A minibinder against a bacterial MaoC-like domain-containing protein

The binder covered a patch of a bacterial MaoC-like domain-containing protein where helices and loops, rich in nonpolar side chains, lay beside a strand and the loop that followed it. All structures and effects described here were computed from models of the complex, and none was measured in a laboratory.

Target sequence: MKVVEVAGLADYVGKELGTSDWFQIDQERINAFADATLDHQFIHVDPEQARSTPFGTTIAHGYLTLSLLPYLQASIDDFLMPKGMKMAMNYGFDKLRFMAPVKEGKRIRARATLLETTEKREGQWLLKFAFTVDIEGEDKPALAAEWLLMYFV

Starting binder, 70 residues: GLTVEQAAQLVLSLIRLYGQSAFDPDSDFVEAAKELAAELREAVEESGGEDREIAERVLKEFEEFMAEQQ

At the start, binder L2, Q6 and L10 lay against the target region formed by F42, I43, Q49, S52 and T53, and binder S13 hydrogen-bonded to target Q41. The loop after the binder's first helix met target R97, M99 and K140, while its second helix covered target P54, F55 and F98 through P101. Each trial altered the best design so far and was compared with it.

The first trial, L10→H, replaced a leucine in the binder's first helix that rested against target I43 and T53. The substitution was predicted to diminish binding. The variant could not be placed reliably on the target, so its contacts were unknown, but a polar imidazole ring was probably a poorer partner than leucine for the hydrocarbon side chain of target I43.

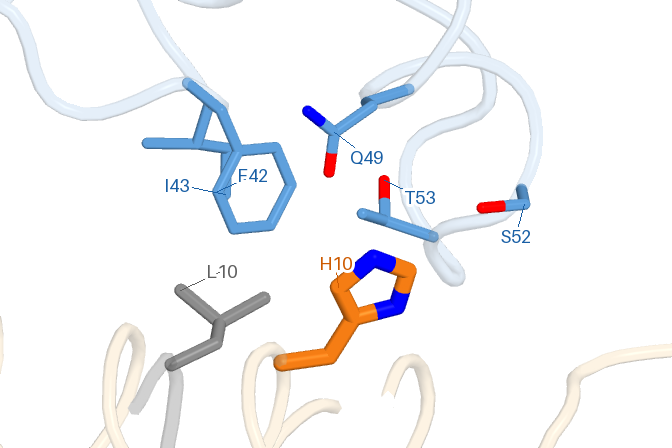
L10→H near target F42, I43, Q49, S52 and T53, with the old side chain in gray, the new one in orange and target residues in blue. Only one of the repeated predictions is pictured each time, with dashes for its possible hydrogen bonds; some don't hold up in repeat predictions, and the text doesn't count them.

In the second trial, E35→V changed a glutamate of the second helix that touched target P54. It was predicted to be tolerated, with no clear gain, and the starting design was kept. Valine touched the same proline, which suggested that this contact did not depend on a negative charge.

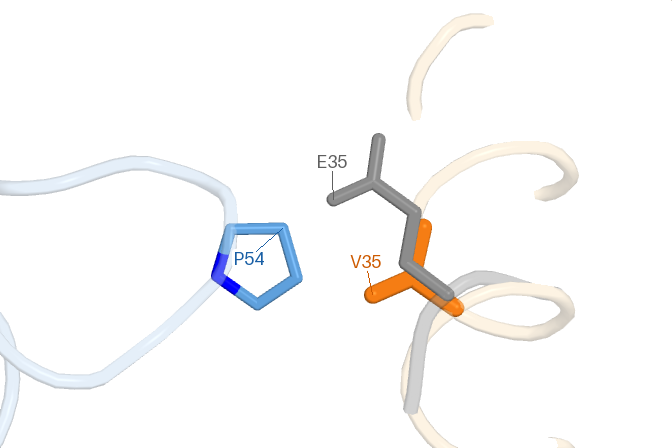
E35→V on the binder beside target P54.

The third trial made F29→T in the second helix, where the phenylalanine sat among target F55, F98, M99, A100 and P101. By the model, this variant was less likely to bind. No dependable arrangement of the complex emerged. A short, polar threonine presumably could not cover the surface that the ring had covered.

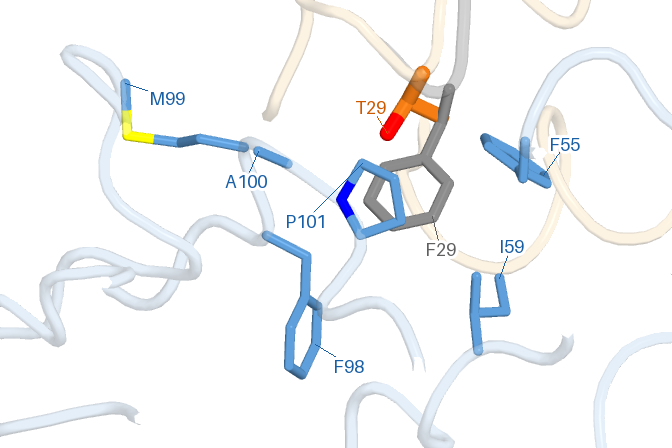
F29→T among target F55, I59, F98, M99, A100 and P101.

The fourth trial, A22→D, changed a loop alanine that lay against target R97. It was computed to be favorable and was carried forward. Binder D22 kept that contact and hydrogen-bonded to the backbone of target L96 through both its own backbone and its side chain. Binder L17 and S21 also came against target F98, and binder Q20 against target Y63, while binder Y18 and E35 lost their packing on target F98 and P54, respectively. The aspartate probably fastened the loop to the target strand, since a carboxylate readily accepts a hydrogen bond from a backbone amide.

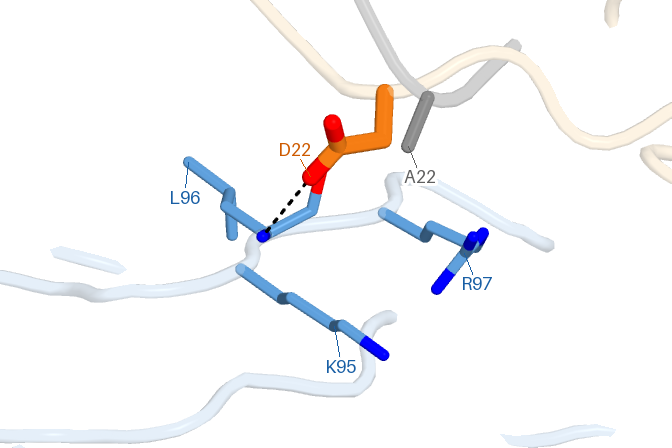
A22→D alongside target K95, L96 and R97.

In the fifth trial, S27→Y replaced a loop serine that touched target M99 and, in the best design so far, hydrogen-bonded to the backbone of target F98. The change was predicted to be severely damaging, and the model found no convincing placement. A serine so close to the target backbone probably occupied a space too tight for an aromatic ring.

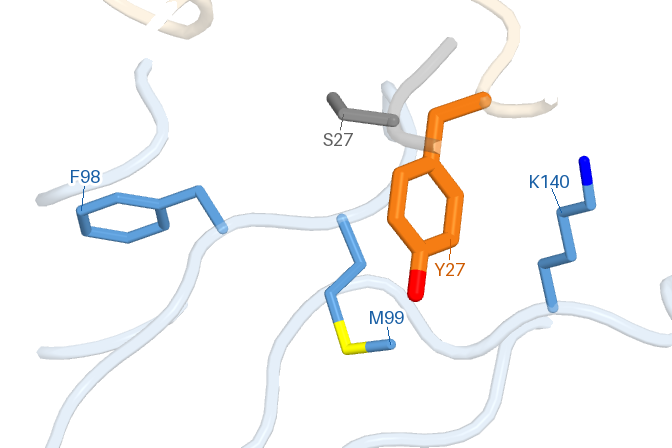
S27→Y near target F98, M99 and K140.

The sixth trial combined D26→M + L36→V. The backbone of binder D26, in the loop, had hydrogen-bonded to target K140, and binder L36, in the second helix, had leaned on target P54. The pair was computed to be unfavorable, with no reliable structure. Valine may have fallen short of the proline, or methionine may have unsettled the loop, but the two effects could not be separated.

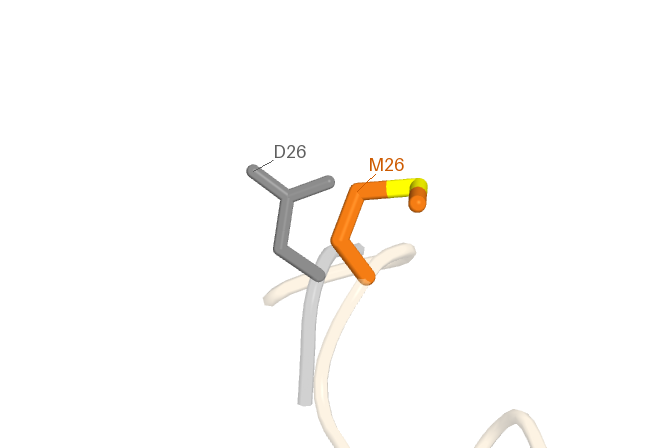
D26→M, with no target residue close enough to be drawn.

The seventh trial, D26→W, changed only the aspartate whose backbone bonded to target K140. Predicted binding was greatly diminished, and the new contacts remained uncertain. A backbone bond alone did not explain this sensitivity to the side chain. Aspartate often stabilizes turns, so it may have helped to shape the loop.

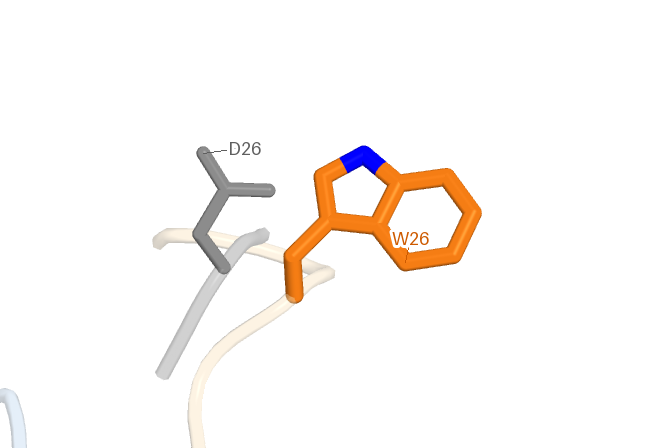
D26→W, with no target residue within drawing distance.

In the eighth trial, L17→E put a charge in the first helix where leucine had touched target F98. The variant was about as likely to bind as before, by the model, and leucine was retained. Binder E17 lay near the like charge of target D39. Binder Q20 and D24 lost packing on target Y63 and R97, whereas binder Y18, S21 and E35 gained it on target F98, R97 and P54, respectively. These gains may have offset the losses and the repulsion.

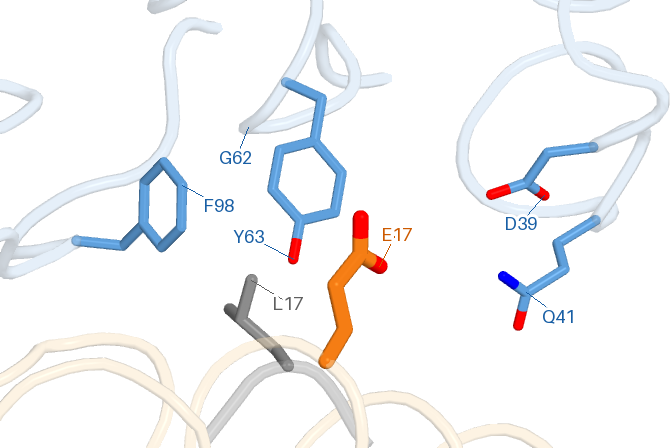
L17→E near target D39, Q41, G62, Y63 and F98.

The ninth trial was D22→W + D28→I. Binder D22 had bonded to target L96 and touched R97. Binder D28, at the start of the second helix, had shared a backbone hydrogen bond with target M99, touched A100 and P101, and formed a salt bridge with K140. Together the substitutions were predicted to be damaging, and the binder's position was left unresolved. Neither new side chain could supply a carboxylate's polar interactions, a plausible cause, although neither substitution was tested alone.

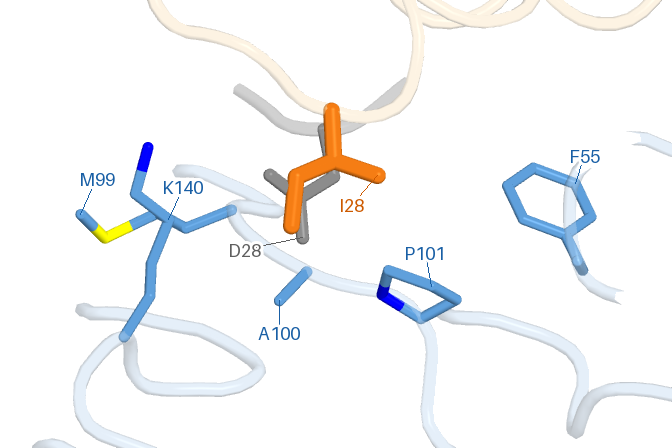
D28→I near target F55, M99, A100, P101 and K140.

The tenth trial, F29→M, exchanged the ring lying between target F55 and the F98 to P101 segment for a flexible chain. This was computed to be unfavorable and gave no trustworthy complex. Since methionine is also nonpolar, the site seemed to require a particular shape as well as hydrophobicity.

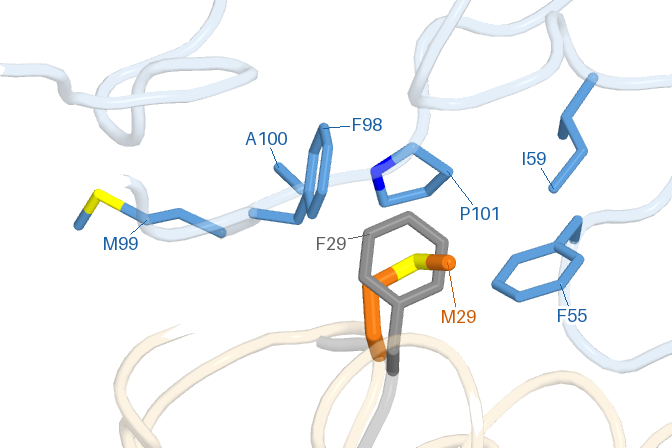
F29→M among target F55, I59, F98, M99, A100 and P101.

In the eleventh trial, Y18→A shortened a tyrosine of the first helix that by then only grazed target F98. It was predicted to be advantageous and joined D22 in the best design so far. Alanine made no consistent contact with the target, but binder L14 now reached target F55, while binder Q20 and D24 no longer packed against target Y63 and R97. Removing a bulky, little-used ring may have let the helix settle more comfortably.

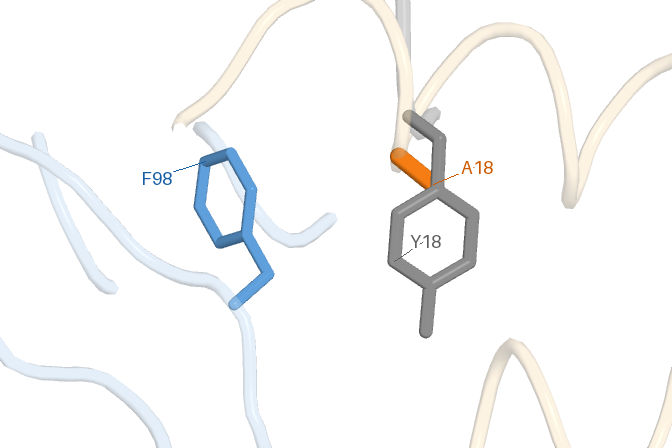
Y18→A on the binder beside target F98.

The twelfth trial made F29→R, again replacing the ring that contacted target F55 and F98 through P101. By the model, the variant was far less likely to bind. Of those partners arginine kept only P101, and new packing of binder L17 on target Y63 and binder D28 on target K140 did not compensate. A charged guanidinium group was probably ill suited to this largely nonpolar site.

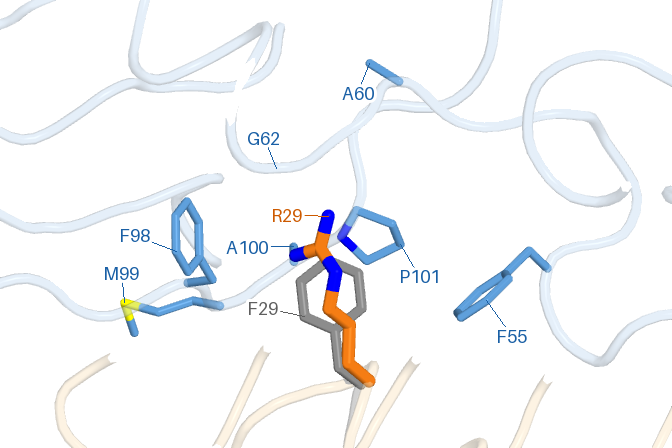
F29→R among target F55, A60, G62, F98, M99, A100 and P101.

The thirteenth trial, S21→I, enlarged a loop serine nestled against target L96 and F98. It was computed to be strongly unfavorable, and no clear binding geometry resulted. Although those neighbors were hydrophobic, a branched isoleucine may have crowded them or distorted the loop next to binder D22.

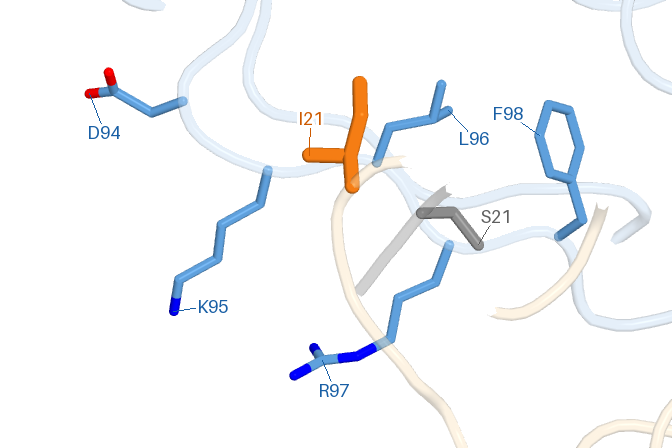
S21→I alongside target D94, K95, L96, R97 and F98.

In the fourteenth trial, F29→W put a larger aromatic group where phenylalanine met target F55 and F98 through P101. The substitution was predicted to diminish binding. Tryptophan kept all those partners and added a hydrogen bond to the backbone of target F98. However, binder S21 lost its contacts with target L96 and F98, and binder Q20 lost a hydrogen bond to target Y63. The larger ring may have fitted at the expense of the neighboring loop.

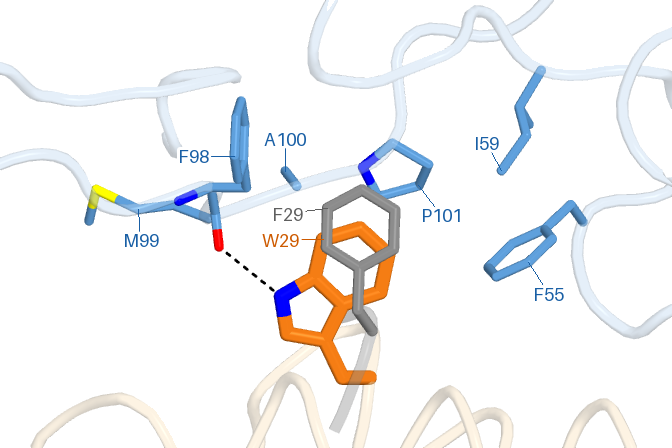
F29→W among target F55, I59, F98, M99, A100 and P101.

The fifteenth trial, F29→L, placed a branched aliphatic side chain at the same site between target F55 and the F98 to P101 segment. It was predicted to be highly damaging, and the model did not settle on a complex. Leucine presumably lacked the reach and flat face of the phenyl ring.

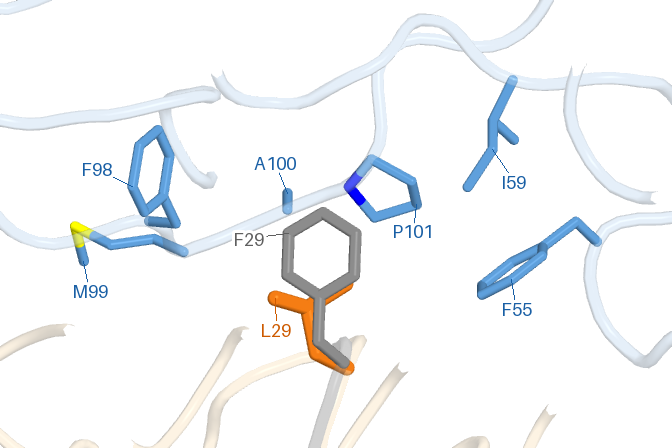
F29→L among target F55, I59, F98, M99, A100 and P101.

The sixteenth trial combined A18→L + F29→Y. Binder A18 had no lasting target contact, while binder F29 still touched target F55 and F98 through P101. The pair was predicted to boost binding greatly, and both substitutions were kept. Binder Y29 no longer packed against target F55, but it retained F98 through P101 and hydrogen-bonded to the backbone of A100. Binder L18 only brushed target F98, and binder L17 gained contact with target Y63. Tyrosine plausibly preserved the ring's fit while adding a polar anchor, but neither substitution was isolated, so the gain belonged to the pair.

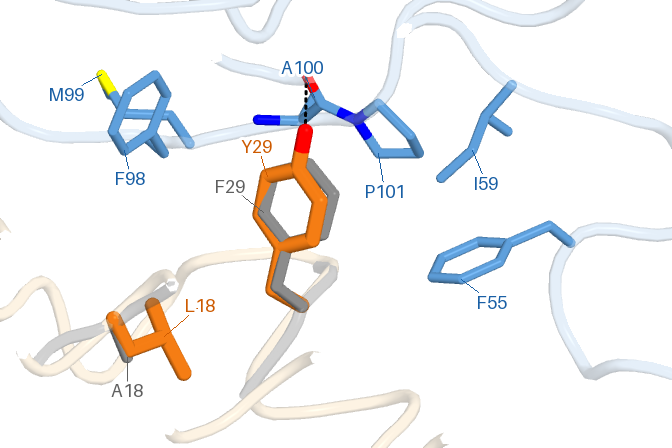
A18→L + F29→Y, shown with target F55, I59, F98, M99, A100 and P101.

That variant was the best overall. It differed from the start by Y18→L + A22→D + F29→Y and was far more likely to bind, by the model, with a confidently predicted interface.

Final binder: GLTVEQAAQLVLSLIRLLGQSDFDPDSDYVEAAKELAAELREAVEESGGEDREIAERVLKEFEEFMAEQQ

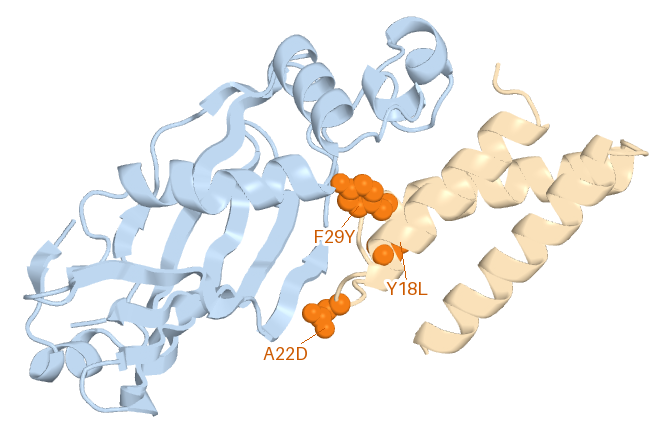
The whole final complex, with the target in pale blue, the binder in pale orange and the side chains that differ from the start as orange spheres.

Taken together, the predictions favored a binder that followed the target from L96 to P101 and hydrogen-bonded to its backbone. That meant aspartate at binder position 22, facing target L96, and a single six-membered aromatic ring at position 29, with the best result from tyrosine accompanied by leucine at 18. Binder D28 linked target M99 and K140, though it was changed only in a pair. The predictions also favored keeping the binder's small serines at 21 and 27, its aspartate at 26, and its leucine at 10 against target I43.

Binder positions 17 and 35 were more permissive, accepting glutamate and valine, respectively, and position 18 did better with alanine than with tyrosine. The changes to avoid, according to the predictions, were bulky side chains in the binder's loop, histidine at position 10, and a small, aliphatic, charged or oversized residue at position 29.